Target, a DinB family protein from Bacillales (possibly one domain of it): MNLQKTYVEEFKREIAMTRDSLKRIPEDKLSWKPHEKSMSLGQLALHIALIPGQLTQLFSELEREVPNVPLHEARSIDQLLHALDENEEIARNHLMNWNAEELEADWSMVDGGQILLTEPRWVMIRSLMFNHLYHHRGQLTVYLRLLNISVPAIYGASADEFE
Starting design, an 84-residue minibinder: MRRLSRRERRRRERREFRRRFAAAHEELAEEVEESGDGEDDELRRRLRNVSGEDLARRAVRLPPVNPDISQSSYQALIRFFLAL

Predicted starting complex, target first:
Amino acid sequence: MNLQKTYVEEFKREIAMTRDSLKRIPEDKLSWKPHEKSMSLGQLALHIALIPGQLTQLFSELEREVPNVPLHEARSIDQLLHALDENEEIARNHLMNWNAEELEADWSMVDGGQILLTEPRWVMIRSLMFNHLYHHRGQLTVYLRLLNISVPAIYGASADEFE
Amino acid sequence: MRRLSRRERRRRERREFRRRFAAAHEELAEEVEESGDGEDDELRRRLRNVSGEDLARRAVRLPPVNPDISQSSYQALIRFFLAL
């Protein structure tokens, strides 16, 4: 077994489930927030869509300047799904090209020559891409429930779906 | 004989990182509140939503950073973690 194959197969399944969740979003609710301290639905959704490509791209060089990560709000469902398509392709291409040695290599985030953090690439992919995506996708299901929108079955049945 | 073990040195570095990170968060929050710049509205909201101590505790889950990095580097980390 190798970690590359595991990550590629995980991503394939999980991005499909993520797409299913994003397709539920009503365009007229993109500016809605469950609380004034929360992201809007459009901010959360676009953030979810951008994580795979932006984070695998961030990890693609062994040293990267700390990024600015604005939380833009999606303007339309078409923009959102297009962003997901682009980010899926970017992430898939990176995951398929990282061999075991490259996944074990240390990756560093830097700021003007100062190293801010260093971890093996596979740790960063696991934490800031996969786990991070799932965290926000879980938040999305709560947003959908609060808006009385059908919540998809993910990892088992939901109140709305049985699989 | 070493004065500090590897584990003891790491523990000290994590504590110093936490203090520096929390202080930088409060300083950034103060600067952003004083500016009133509309382009910083989302950043201002996020800085208000979490204390520097709470964010620093979450940041410790990432690998330890040399605590002697510059103040601006701490602020860059804060901006990054607030966007996650």

The structures and binding effects described here were all computed, not measured. The target site combined helical residues (among them H47, L58, L128 and H132), strand residues (M109, D111 and Q114 to E119) and loops around K33 to K37 and V66 to L71. In the starting model, the binder's helix 2 lay near the target's K33 and K37, with R45 and N49 hydrogen-bonding to the backbone of K37. The binder's loop from P63 to S70 met the strand residues. On its helix 4, S73 hydrogen-bonded to the target's D111 and Q114, L77 packed on L116, and F80 filled a pocket lined by V66, P67, V69, M109 and L128.

The first mutant carried two changes on helix 4, S to K at position 72 and A to W at position 83. Predicted binding was essentially unchanged, and the starting design was kept. K72, like S72, only grazed the target's D111. A83 had packed on V69; W83 also reached H47 and L55, but modelled contacts by R45, R46 and S70 were lost, which may have offset the larger surface.

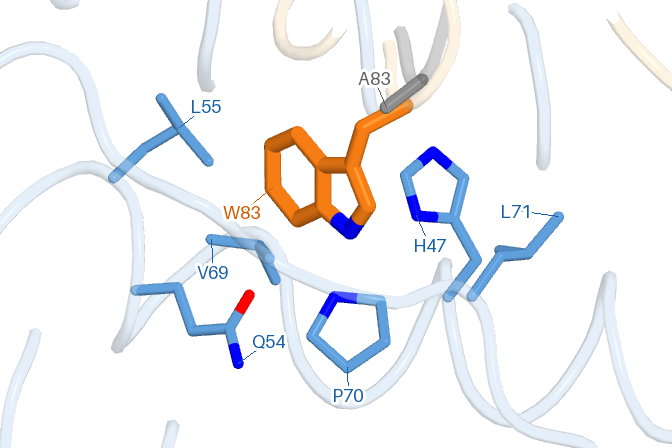
Close-up of A83W beside the target's H47, Q54, L55, V69, P70 and L71, with the old side chain gray, the new one orange and the target blue. Here and below, any dashes link polar atoms that lie close in one sampled model; some don't hold up in repeat predictions, and the text doesn't count them.

Next came N to F at position 49 in helix 2 and I to L at position 69 in the loop. Predicted binding was weaker, so neither change was retained. N49 had hydrogen-bonded to the backbone of the target's K37, which F49's side chain cannot do; I69 had packed on Q114 and L116. The mutant's complex was not modelled reliably, so its new contacts are unknown and the two effects cannot be separated.

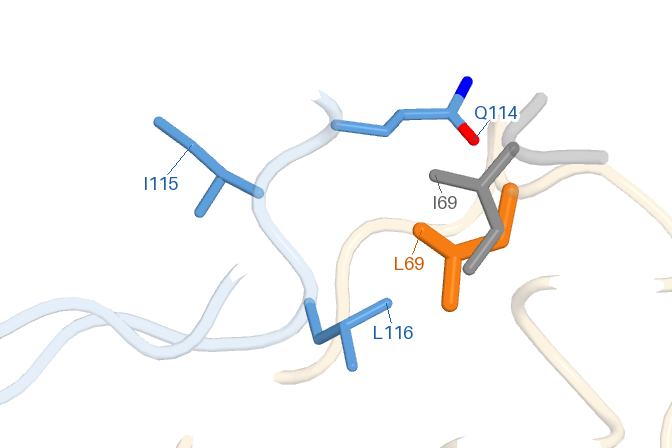
Close-up of I69L with the target's Q114, I115 and L116.

Another mutant combined L to F at position 28 in helix 1 with P to G at position 63 in the loop. Predicted binding was stronger, and this became the best design so far. Neither L28 nor F28 held a steady contact with the target. P63 had packed on T118 and E119, whereas G63 just brushed E119. D68 gained a backbone hydrogen bond to Q114, though other contacts disappeared. Glycine's flexibility may have let the loop settle differently, but the contacts do not settle which change helped.

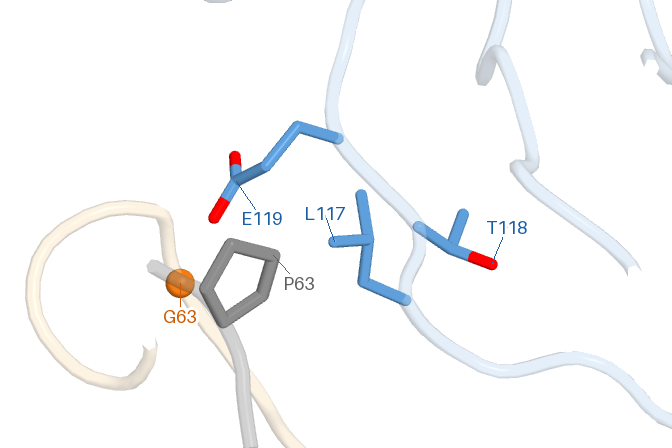
Close-up of P63G with the target's L117, T118 and E119.

Helix 4 was then changed twice, L to E at position 77 and A to G at position 83. Predicted binding was far weaker, and the best design so far stood. L77 had packed on the target's L116 and A83 on V69. Placing a charged side chain against a leucine probably hurt, but the lack of a trustworthy model leaves the shares of E77 and G83 unresolved.

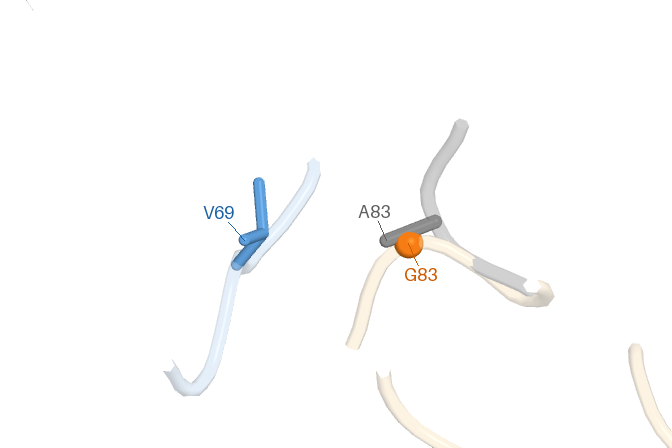
Close-up of A83G near the target's V69, with the variant laid onto the earlier design's pose.

The following mutant had L to Q at position 62 in helix 3 and L to Y at position 77 in helix 4. Predicted binding was again far weaker, and both changes were dropped. L62 had packed on the target's L128 and L77 on L116. Both replacements brought polar groups to greasy contacts, a likely handicap, although the modelled pose was too uncertain to show where either side chain went.

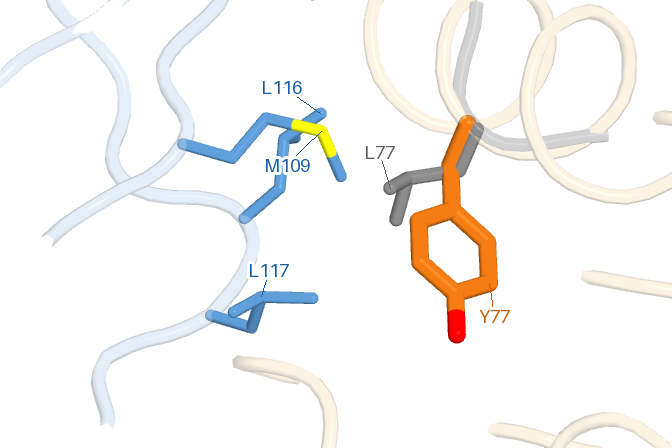
Close-up of L77Y with the target's M109, L116 and L117.

F to W at position 80 in helix 4 was paired with L to E at position 84, in the loop at the binder's end. Predicted binding fell a long way, leaving the best design so far in place. F80 had packed on the target's L58, V66, P67, M109 and L128, and L84 on H132. Tryptophan's bulk may not have suited the pocket, and E84 lost a hydrophobic side chain; without a dependable pose, neither can be singled out.

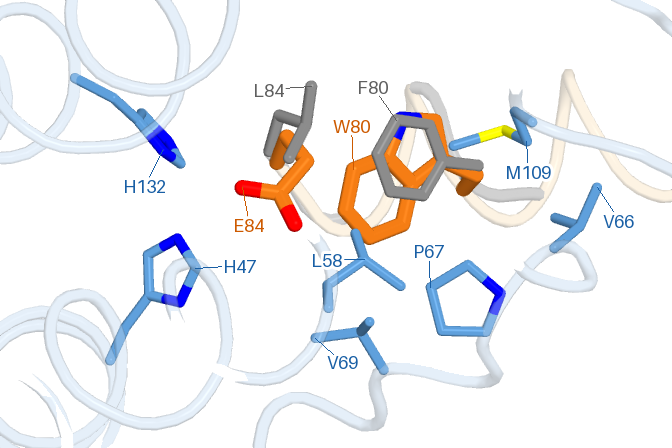
Close-up of F80W and L84E with the target's H47, L58, V66, P67, V69, M109 and H132.

S to R at position 51, in a loop, and F to T at position 81, in helix 4, were made together. Predicted binding was stronger, and the pair was carried forward. S51 and R51 both lacked steady target contacts; F81 had barely met L117, and T81 did not hold it. Elsewhere, L62 now packed on L117, P64 on E119 and L84 on L128. These shifts accompanied the gain, but the direct contacts of the changed residues do not explain it.

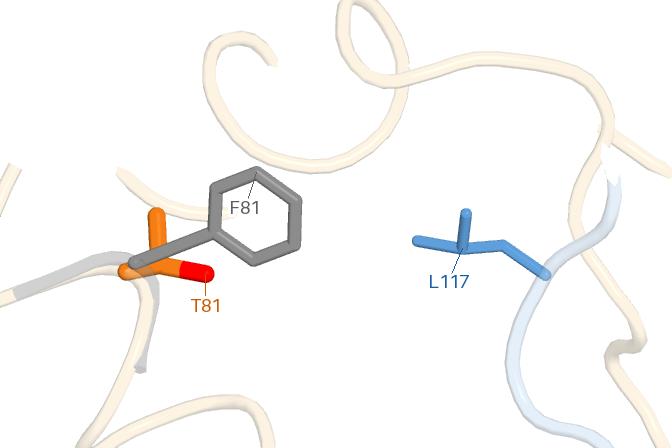
Close-up of F81T beside the target's L117.

F to R at position 80 in helix 4 was tested alone. Predicted binding was far weaker, and F80 stayed. The phenylalanine had packed on the target's V66, P67, V69, M109 and L128. A charged arginine is a poor match for such a hydrophobic pocket, the likely reason for the loss, although no firm pose was obtained.

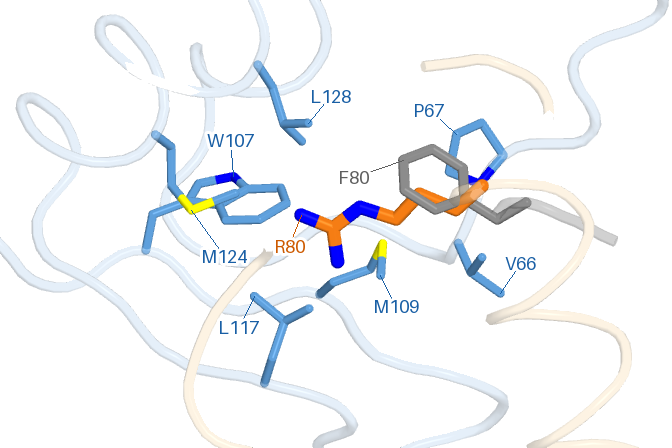
Close-up of F80R with the target's V66, P67, W107, M109, L117, M124 and L128, the variant laid onto the earlier design's pose.

One mutant joined S to G at position 70 in the loop with L to W at position 82 in helix 4. Predicted binding was far weaker, and the best design so far did not change. S70 had made a backbone hydrogen bond to the target's Q114, while L82 had only slight contact with L71. Glycine's added flexibility could have unsettled the loop, but W82 might equally be responsible, and the complex was not confidently placed.

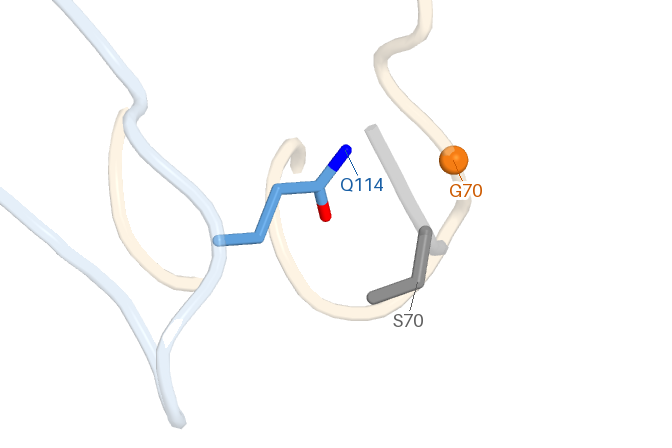
Close-up of S70G with the target's Q114.

R to M at position 45 in helix 2 accompanied A to S at position 83 in helix 4. Predicted binding was far weaker, so neither was adopted. R45 had sat near the target's K33, a like charge, so its removal might have been expected to help. A83 had packed on V69 and L71, with a backbone hydrogen bond to H47. S83 put a polar group at that greasy contact, a possible cost, but no secure pose separated the two effects.

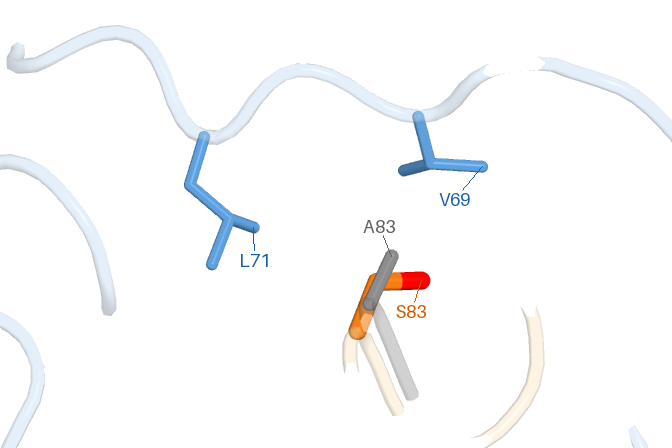
Close-up of A83S with the target's V69 and L71.

A single change, P to N at position 64 in the loop, followed. Predicted binding was far stronger, and N64 entered the best design so far. P64 had packed on the target's E119. N64 instead formed backbone hydrogen bonds with T118 and E119, and nearby N66 packed on L116. Proline has no backbone NH to donate, so its removal probably helped the loop pair with the strand.

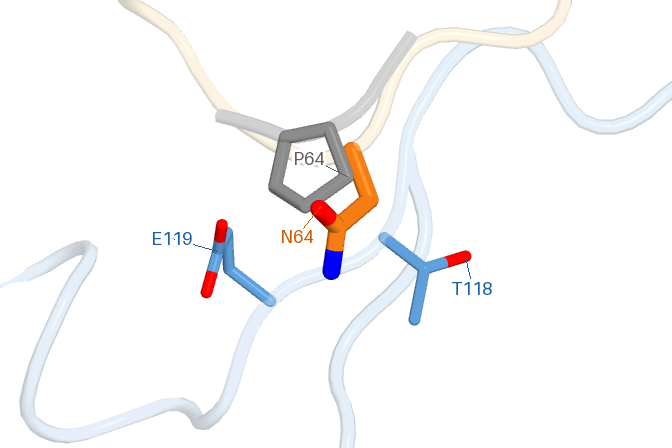
Close-up of P64N with the target's T118 and E119.

N to D at position 49 in helix 2 was also tried singly. Predicted binding was about level, and N49 was kept. Both side chains packed on the target's K37. The aspartate's opposite charge might have favored that lysine, but R45 lost its hydrogen bond to the backbone of E36 and L77 its packing on L116, perhaps cancelling any benefit.

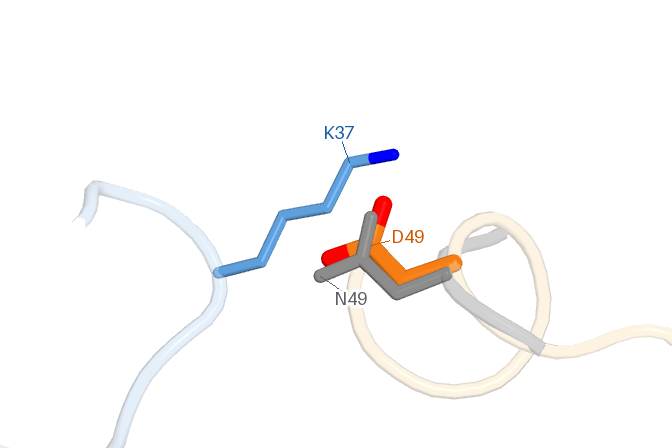
Close-up of N49D beside the target's K37.

E to D at position 42 in helix 2 was combined with V to L at position 65 in the loop. Predicted binding was weaker, and the changes were discarded. E42 had lightly touched the target's Q43, a contact D42 lost, perhaps because it is shorter. V65 had skimmed L116 and L117; L65 packed properly on L117. That local gain did not rescue the mutant, which also lost R45's hydrogen bond to E36 and F80's packing on V69.

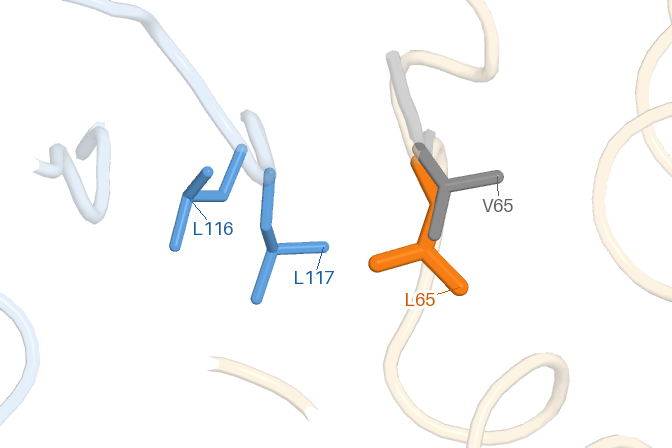
Close-up of V65L with the target's L116 and L117.

L to I at position 84, in the loop at the binder's end, was made alone. Predicted binding was nearly the same, and L84 remained. It had packed on the target's L128 and made backbone hydrogen bonds to H132 and H136. I84 packed on H132 instead, without those bonds. Similar size and greasiness may explain the small effect.

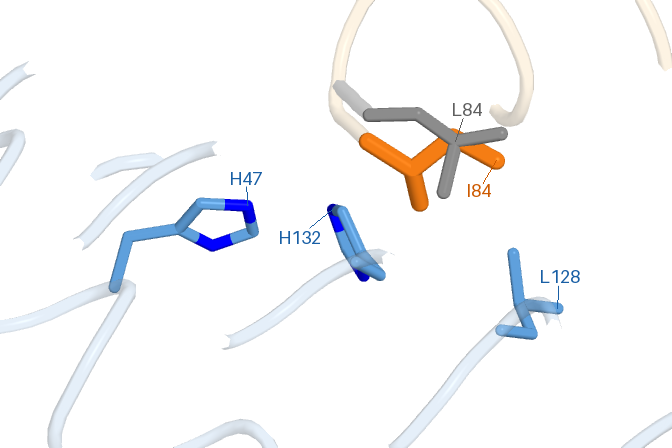
Close-up of L84I with the target's H47, L128 and H132.

Two loop positions changed next, N to D at 66 and L to F at 84. Predicted binding was far weaker, and the best design so far held. F84 packed more widely, on the target's H47, L55, V69, L128 and H132. N66, however, had hydrogen-bonded to the backbone of I115, paired with L116 through its own backbone and packed on it; D66 hardly touched either. The lost strand contacts probably outweighed the aromatic gain, though the changes were not tested apart.

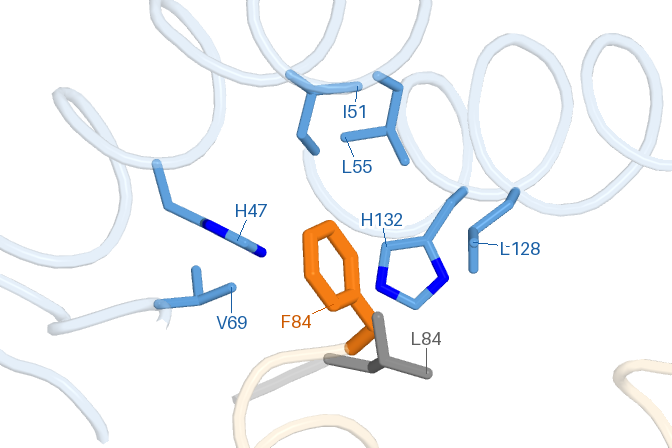
Close-up of L84F with the target's H47, I51, L55, V69, L128 and H132.

S to H at position 70 and L to N at position 84, both in loops, were combined. Predicted binding was far weaker, and neither was taken up. H70 kept the backbone hydrogen bond to the target's Q114 and added side-chain contact with it. N84 packed on H132 but lost L84's contact with L128 and its backbone bonds to H132 and H136. Polar N84 may have suited this greasy patch poorly, yet a cost from H70's bulk cannot be excluded.

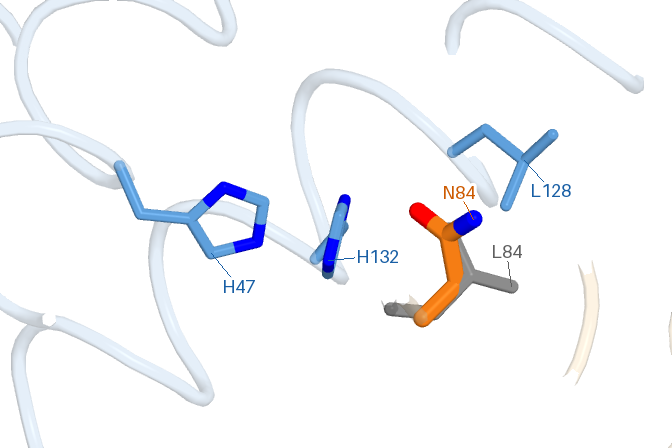
Close-up of L84N with the target's H47, L128 and H132.

Helix 4 received L to K at position 77 and F to W at position 80. Predicted binding was far weaker, and the best design so far was unchanged. K77 still packed on the target's L116, and W80 kept V66, P67, M109 and L128 but lost L58 and V69. The whole pose shifted, perhaps because the bulkier W80 fitted less well, but K77's charge could also have contributed.

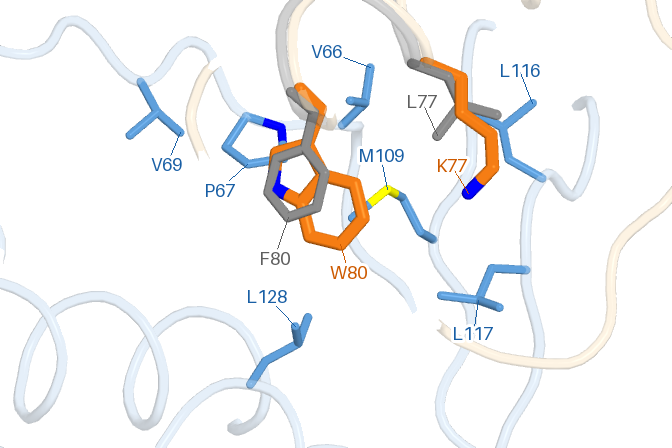
Close-up of L77K and F80W with the target's V66, P67, V69, M109, L116, L117 and L128.

The overall best was therefore the mutant that added P64N to L28F, P63G, S51R and F81T, with predicted binding far stronger than the starting design's.

Best design: MRRLSRRERRRRERREFRRRFAAAHEEFAEEVEESGDGEDDELRRRLRNVRGEDLARRAVRLGNVNPDISQSSYQALIRFTLAL

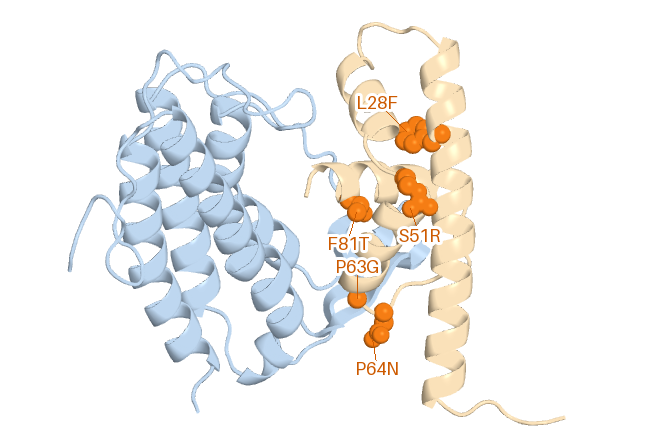
The whole complex, target pale blue and binder pale orange, with side chains that differ from the starting design as orange spheres.

For this target, the predictions favor a hydrophobic helix 4 and a loop that pairs with the strand. Position 80 is the clearest anchor: phenylalanine suits the pocket around V66, P67, M109 and L128, arginine alone was very costly, and tryptophan failed in both pairs that included it. Leucine is favored at 77, where E, Y and K all appeared in much weaker mutants, though never alone. At 84, leucine or isoleucine serves; E, N and F fared badly only alongside other changes. Small alanine at 83 is a safe choice, since tryptophan brought no net gain and G and S came in poor pairs. In the loop, asparagine at 64 has the strongest support, and N66 and S70 are best kept, with less certainty because their replacements were always paired. On helix 2, position 49 tolerates N or D beside K37, and R45 is worth keeping despite its nearness to K33. Above all, the predictions advise against putting charge into the pocket that holds F80, and against counting extra contacts as a gain when those along the strand are lost.